The starting design was a 63-residue minibinder with two helices resting against its target, the UPF0102 protein CJ255_10935 from Chloroflexota.

Target sequence: MSGANTPLARRNLGLCGEAAAAAHLRRAGWHIIARNWRCSVGEIDLIAQRGGLLAFVEVRTRRAGMLQGPSPEESITPTKARRLVTLAYSYLEAAAIPPDSLWRIDLIAVELDYSGRVVRLTQIEHAVEGET

Starting binder: MMTAREKRDNDRRQRRLLHHIRRTFAFLARTQRDGSRDGRRARRAARAHLRPLIRAHRAAVLQ

Predicted starting complex, target first:
């Protein structure tokens, strides 16, 4: 069995997870506006719209049965949260999104089996809620 | 590598910048249908201010 934890295998895992997240969002009525949108501070995995709501989506993917690392559902660290908020505002300005548009940041956690099938998918809405 | 004081100062700056960005977006939302000359001028100024605020926030995040 060739290296499951190599850089290429991790990239393939991430691509599968993002595809599963996108499919999930489409089934829930979302329109995918962008994938892997980048600026100087990083990238937004998925940007989706449903009605008047814009979601900036962080996708976390792992193999089912792996015990290493935090659960995909674990909360986003304050440092990551600030980065995601910065990315969101960067997109809103760059794409000239109407200033009264509603938006939020969501997390989609995807667990895949060895063959790449989705074992579990969880969407956490408002994953970055302001601690003021 | 930043000191503890520098990290705290940078965190405060990030929060202040984000607060101003949010207020600027709120102002634009609140005034977007005011078609008067004064309304258009005020929104133009707010949009011009928004870009450097976002750039400054991104720079602080990268520190």
């Amino acid at each position: 069995m060739s290296g499951a934890n190599t850089p290429l295998a991790r990239r393939n895992l991430g691509l599968c997870g993002e595809a599963a997240a996108a499919a999930h969002l489409r089934r829930a009525g979302w329109h995918i506006i962008a994938r892997n949108w980048r600026c100087s501070v990083g990238e937004i995995d998925l940007i989706a719209q449903r009605g008047g709501l814009l979601a900036f989506v962080e996708v976390r993917t792992r193999r089912a049965g792996m015990l290493q690392g935090p659960s995909p559902e674990e909360s986003i660290t304050p440092t990551k949260a600030r980065r995601l908020v910065t990315l969101a505002y960067s997109y809103l300005e760059a794409a000239a999104i109407p200033p009264d548009s509603l938006w939020r940041i969501d997390l989609i956690a995807v667990e895949l089996d060895y063959s790449g099938r989705v074992v579990r998918l969880t969407q956490i809405e408002h994953a970055v809620e302001g601690e003021t | 590598m930043m000191t503890a004081r520098e990290k705290r100062d940078n965190d405060r700056r990030q929060r202040r910048l984000l607060h101003h960005i949010r207020r600027t977006f709120a102002f634009l939302a609140r005034t977007q249908r005011d078609g008067s000359r004064d309304g258009r001028r005020a929104r133009r100024a707010a949009r011009a201010h928004l870009r450097p605020l976002i750039r400054a926030h991104r720079a602080a995040v990268l520190q």

The binder's first helix ran from the target's R82, past Y89 and L92, to a loop carrying P99 and D100. Its second helix lay against the target's E93, S90, T86 and V41. All structures and binding changes here were computed, not measured. Each variant was built on the baseline, the best design up to that point.

## L50→Y

L50, on the binder's second helix, only grazed the target's E93. With tyrosine there, predicted binding was weaker than the baseline's. The variant could not be placed reliably on the target, and so faint an original contact does little to explain why.

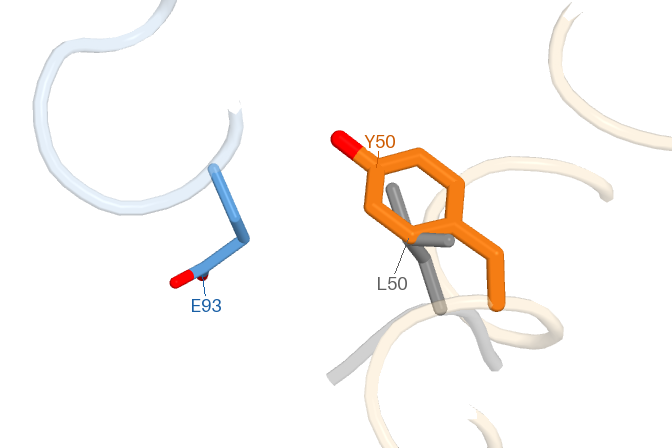
L50→Y near the target's E93, with the old side chain gray, the new one orange and target residues blue. In every panel, a dashed line is a polar contact in that particular model; the description keeps to bonds found in a majority of the models.

## L28→F/L50→R

The binder's L28 rested on the target's P99, while L50 skimmed E93. This variant was predicted to bind less avidly than the baseline, and its pose was uncertain. Arginine might seem a natural partner for glutamate, but any benefit was invisible in this pairing, and neither replacement can be blamed alone.

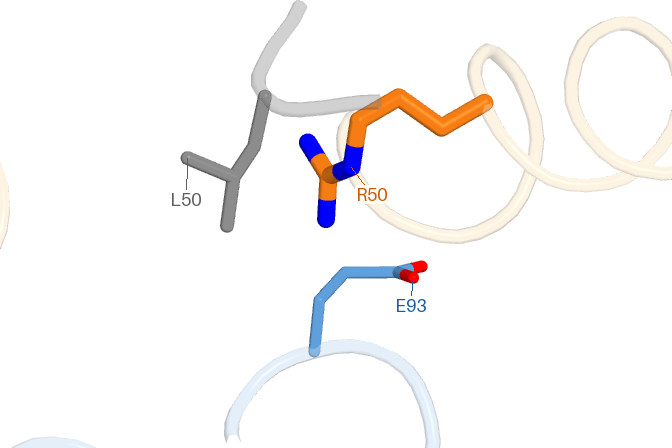
L50→R near the target's E93, with the variant laid onto the earlier design's pose.

## V61→Y

V61, near the end of the second helix, packed against the target's T86. Tyrosine hardly moved predicted binding, so the baseline stayed. The ring reached the target's T79 and R83 and hydrogen-bonded to R83, but the binder's R58 lost its hydrogen bond to the target's S90. Gain and loss may have cancelled.

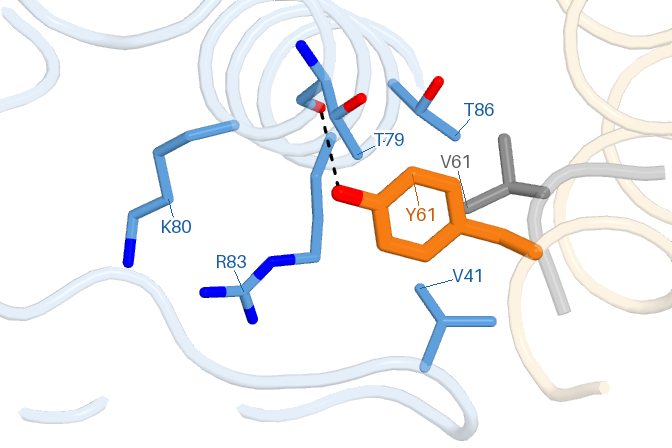
V61→Y among the target's V41, T79, K80, R83 and T86.

## F25→W

F25, on the first helix, sat against a hydrophobic patch formed by the target's Y89, L92 and P99. Once it became tryptophan, the modelled interaction was strengthened, and this became the baseline.

W25 kept all three contacts and added a hydrogen bond to the backbone of P99, while the binder's R22 gained one to the backbone of the target's G130. Tryptophan probably suits this patch because it combines a broad aromatic face with a ring NH, a donor that phenylalanine lacks.

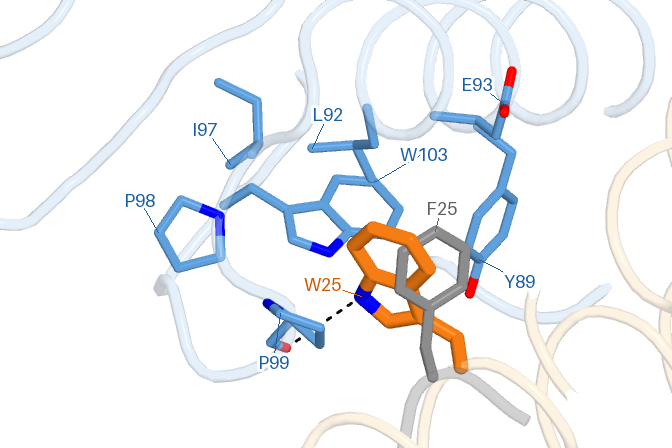
F25→W beside the target's Y89, L92, P99 and neighboring residues.

## R22→L/R51→H

The binder's R22 lay against the target's Y89, G130 and E131, with a hydrogen bond to the G130 backbone and a salt bridge to E131. R51 formed another salt bridge, with the target's E93. Predicted binding for this variant was far weaker than the baseline's, and no dependable pose emerged. Removing two charge pairs is a plausible cause, though their shares cannot be separated.

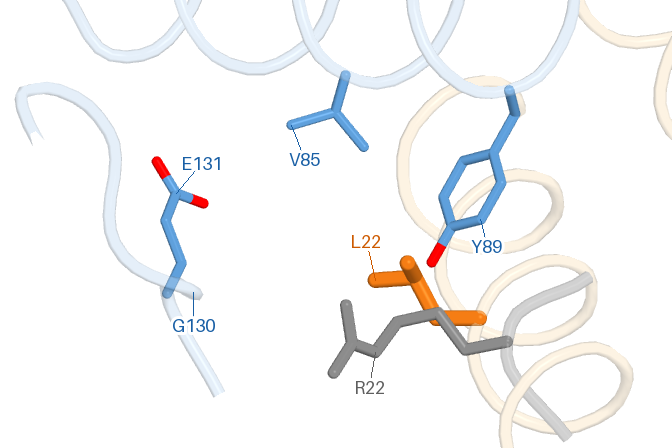
R22→L near the target's V85, Y89, G130 and E131.

## L28→V

The binder's L28 packed against P99 in the target's loop. The valine variant was expected to bind far less avidly than the baseline and had no trustworthy pose. Valine is also hydrophobic, but it is shorter and branches next to the backbone, so it may have fallen short of the proline or suited the helix less well.

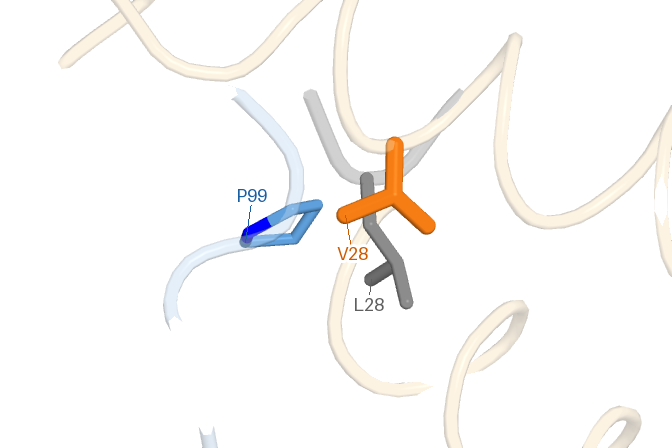
L28→V next to the target's P99.

## R22→N

This time R22, with its links to the target's Y89, G130 and E131, was replaced alone. Asparagine severely impaired predicted binding and left the pose unresolved. It can donate hydrogen bonds, but like the leucine tried earlier it lacks arginine's reach and charge, which this position probably needs.

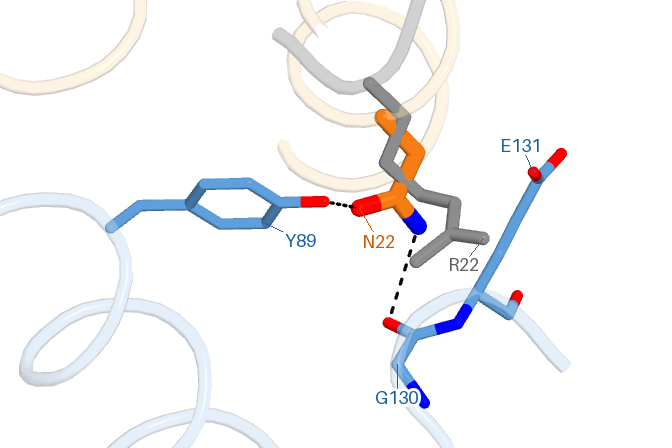
R22→N near the target's Y89, G130 and E131.

## L18→V/Q32→L

On the first helix, L18 packed against the target's V85 and Y89, and Q32 hydrogen-bonded to both the side chain and backbone of the target's D100. With both replaced, the modelled interaction was about preserved, and the baseline was kept.

V18 only brushed R82, V85 and T86, while L32 traded hydrogen bonds for packing against P99 and D100. The binder's R58 gained a hydrogen bond to the target's S40, but R22 lost packing against E131, and R15 came close to the target's like-charged R82. These shifts may have balanced out.

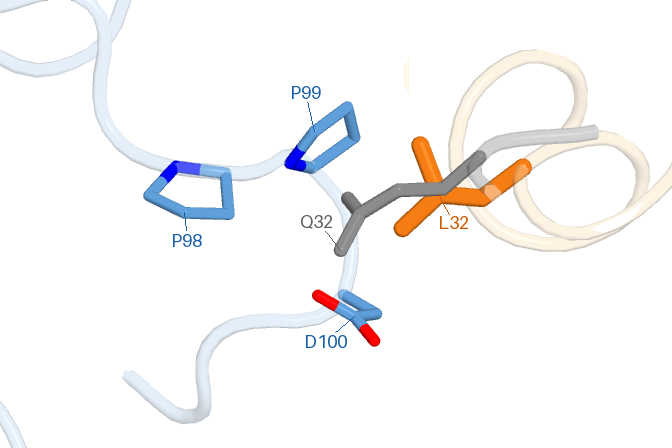
Q32→L beside the target's P98, P99 and D100.

## D11→E/W25→Y

The binder's D11 formed a salt bridge with the target's R82, and W25 covered the Y89, L92 and P99 patch. Binding was computed to be far weaker than the baseline's, with no convincing placement on the target. Both replacements look conservative, yet glutamate moves the charge outward and tyrosine puts its donor in a different place from tryptophan's. Either could have mattered.

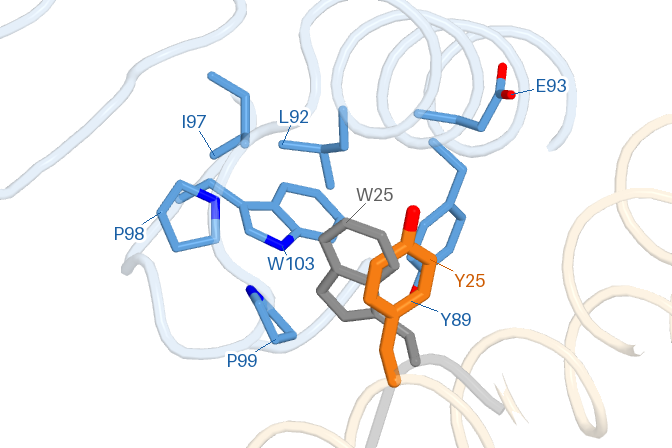
W25→Y beside the target's Y89, L92, P99 and neighboring residues.

## V61→L

In the current baseline, the binder's V61 touched the target's V41. The leucine variant was predicted to bind more avidly and was carried forward. L61 packed against V41, R83 and T86, although the binder's R58 gave up its packing on T86. Leucine seems long enough to span this surface while keeping the V41 contact, which the bulkier tyrosine had not made.

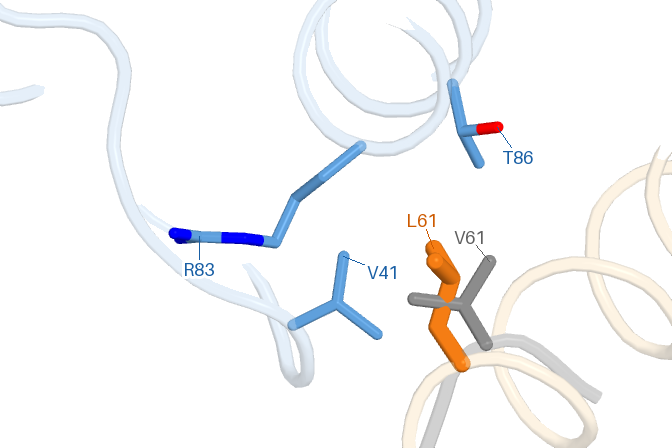
V61→L among the target's V41, R83 and T86.

## R58→M

R58, on the second helix, lay against the target's V41 and hydrogen-bonded to S90. Methionine left predicted binding about where it was and was not adopted. M58 packed against V41, R83, T86 and L87, while the binder's R51 lost its packing on the target's E93. Broader nonpolar contact apparently could stand in for the hydrogen bond.

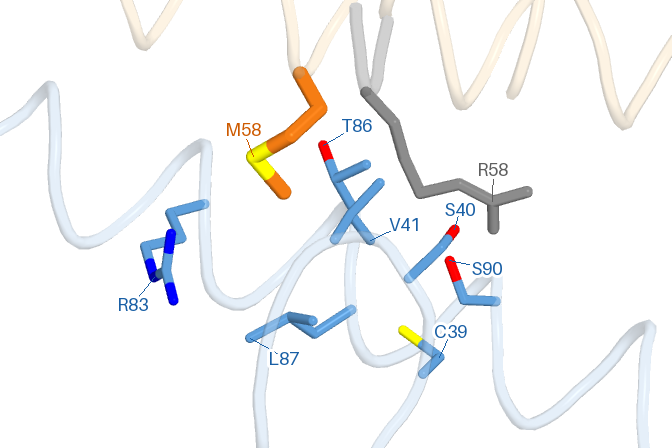
R58→M among the target's V41, R83, T86, L87, S90 and neighboring residues.

## L28→V on the newer baseline

The binder's L28 still rested on the target's P99 when valine was tried again, now alongside L61. The modelled interaction was badly undermined, and the pose was again uncertain. The improvement on the second helix evidently did not make up for changing this leucine on the first.

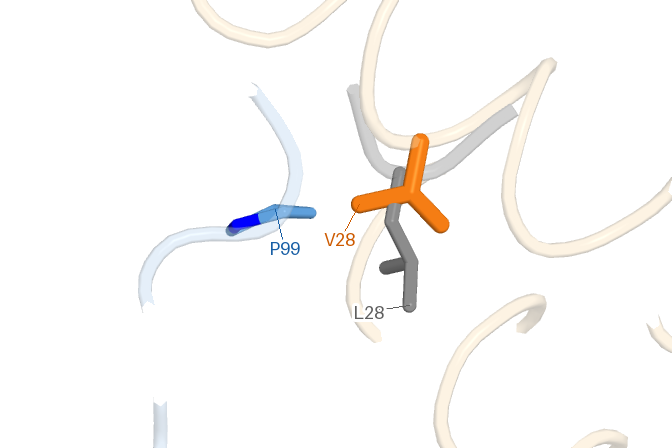
L28→V next to the target's P99.

## R22→K/L62→Y

The binder's R22 touched the target's Y89 and E131 and hydrogen-bonded to the G130 backbone, while L62 packed against the target's V41. This pair gave weaker predicted binding than the baseline.

K22 kept the Y89 and G130 interactions but lost E131, and Y62 still touched V41. The binder also lost the hydrogen bond from R58 to S90 and the packing of L61 on V41. With losses on both helices, the cost cannot be assigned to one replacement.

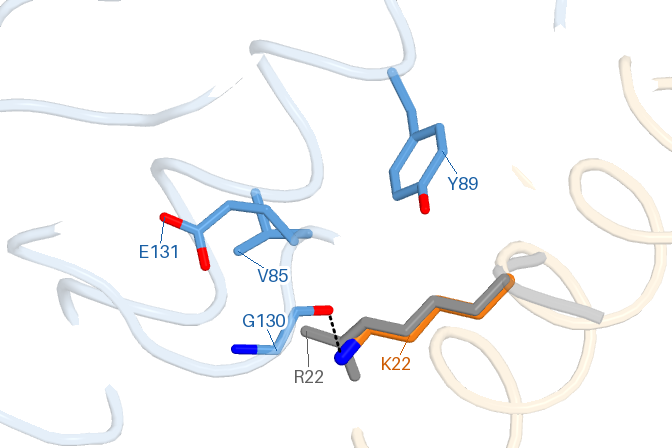
R22→K near the target's V85, Y89, G130 and E131.

## R47→Y

R47, on the second helix, made only glancing contact with the target's P99. The tyrosine variant was expected to bind more avidly and became the baseline. Y47 was just as marginal a neighbor of P99, so the contacts do not explain the gain.

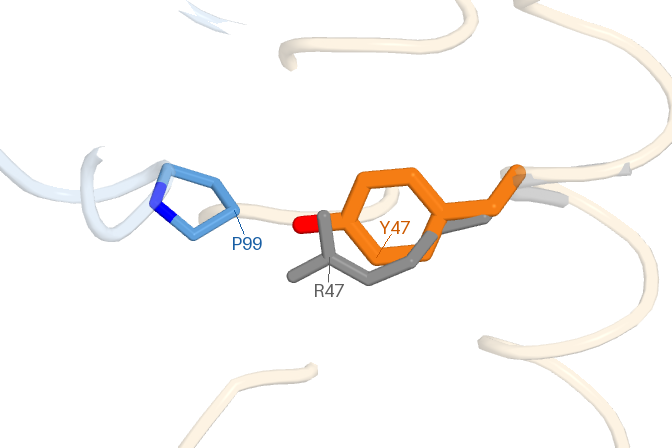
R47→Y near the target's P99.

## L18→T

The binder's L18 now packed against the target's R82. Threonine impaired predicted binding and was dropped. T18 made just a faint contact with the target's V85. Similarly sized valine had been tolerated in an earlier pair, so threonine's polarity may have mattered as well as its length, though the backgrounds differed.

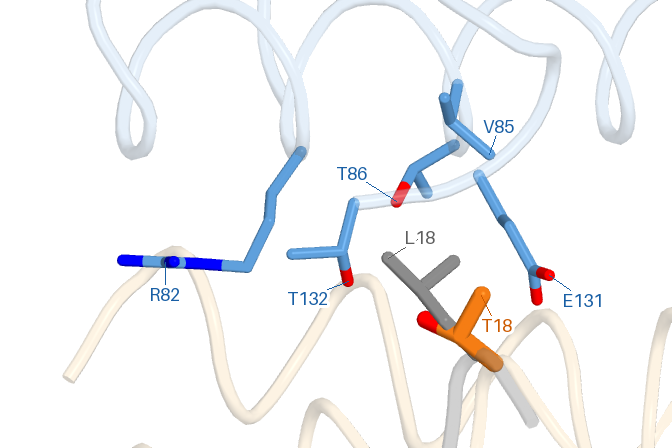
L18→T near the target's R82, V85, T86, E131 and T132.

## R51→L/R58→G

The binder's R51 paired with the target's E93, and R58 contacted V41 and S90. Once both were replaced, the modelled interaction was undermined. L51 and G58 hardly reached E93 and V41, respectively. The binder's I54 also came off E93, and L61 off V41 and T86. The second helix seems to have loosened broadly, perhaps through the lost salt bridge, glycine's flexibility and missing side chain, or both.

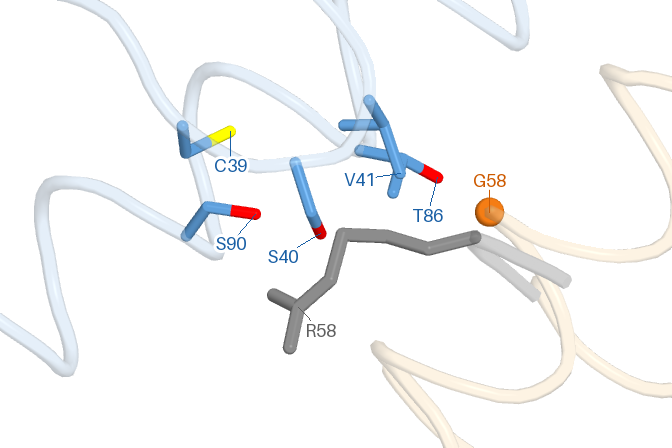
R58→G near the target's C39, S40, V41, T86 and S90.

## I54→L/H57→A

On the second helix, I54 packed against the target's Y89, S90 and E93, while H57 touched R82 and T86 and hydrogen-bonded to T86. Predicted binding was stronger than the baseline's, and both replacements were kept.

L54 retained Y89 and E93, A57 scarcely met T86, and the binder's L50 gained packing against E93. The gain came despite a lost hydrogen bond. Leucine and alanine both favor helices and may have let this one seat better, but neither was tested alone.

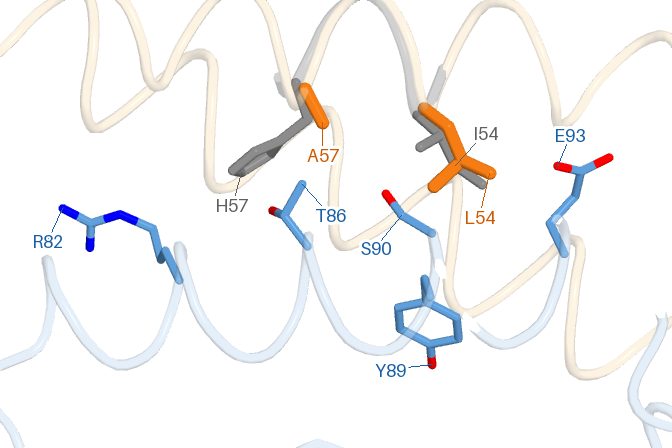
I54→L/H57→A among the target's R82, T86, Y89, S90 and E93.

## I21→E/L28→F

The binder's I21 packed against the target's Y89, and L28 against P99. This variant was predicted to bind far less avidly and yielded no reliable pose, so the baseline stood. Glutamate may have put a charge against an aromatic surface, or phenylalanine may have fitted poorly at the proline. Both variants containing F28 fared worse, but each carried a second change.

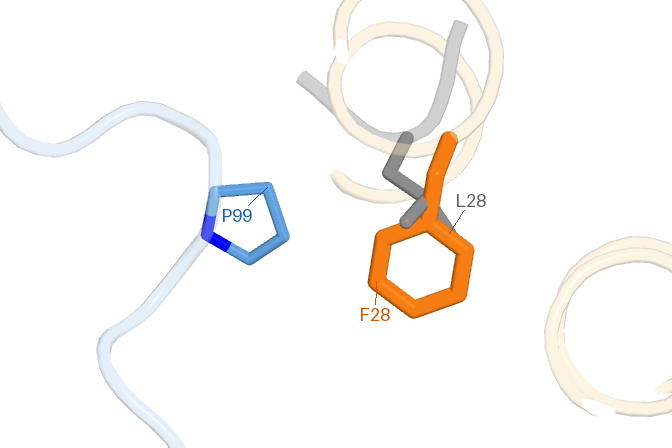
L28→F near the target's P99, with the variant laid onto the earlier design's pose.

## What this target wants

The best design carried F25→W/R47→Y/I54→L/H57→A/V61→L. It was predicted to bind far better than the start, with a confidently modelled interface.

Final binder: MMTAREKRDNDRRQRRLLHHIRRTWAFLARTQRDGSRDGRRARRAAYAHLRPLLRAARAALLQ

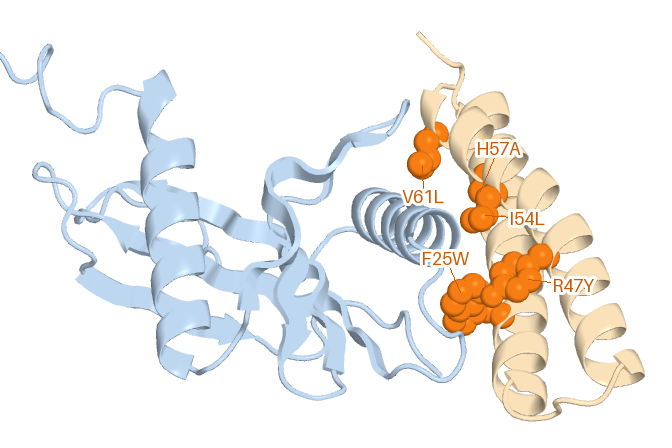
The final complex, with the target pale blue, the binder pale orange and the side chains that differ from the start as orange spheres.

The predictions favor a hydrophobic center over the target's Y89, L92 and P99. On the binder, that means tryptophan at 25, for packing and a backbone hydrogen bond, flanked by I21 and L28. Arginine was preferred at 22, although only its Y89 contact remained in the final model.

Along the second helix, they favor leucine at 61 against the target's V41, R83 and T86, and L54 together with A57. Position 58 accepted a long side chain, either arginine or methionine, while tyrosine at 47 helped for unclear reasons. Around this center, the final model paired the binder's D11, R33 and R51 with the target's R82, D100 and E93, respectively.

The clearest replacements to avoid, by these predictions, are valine at 28, asparagine at 22, threonine at 18 and tyrosine at 50. Both variants that removed R51 also fared worse, though neither isolated it, so keeping a positive charge opposite the target's E93 is the cautious choice.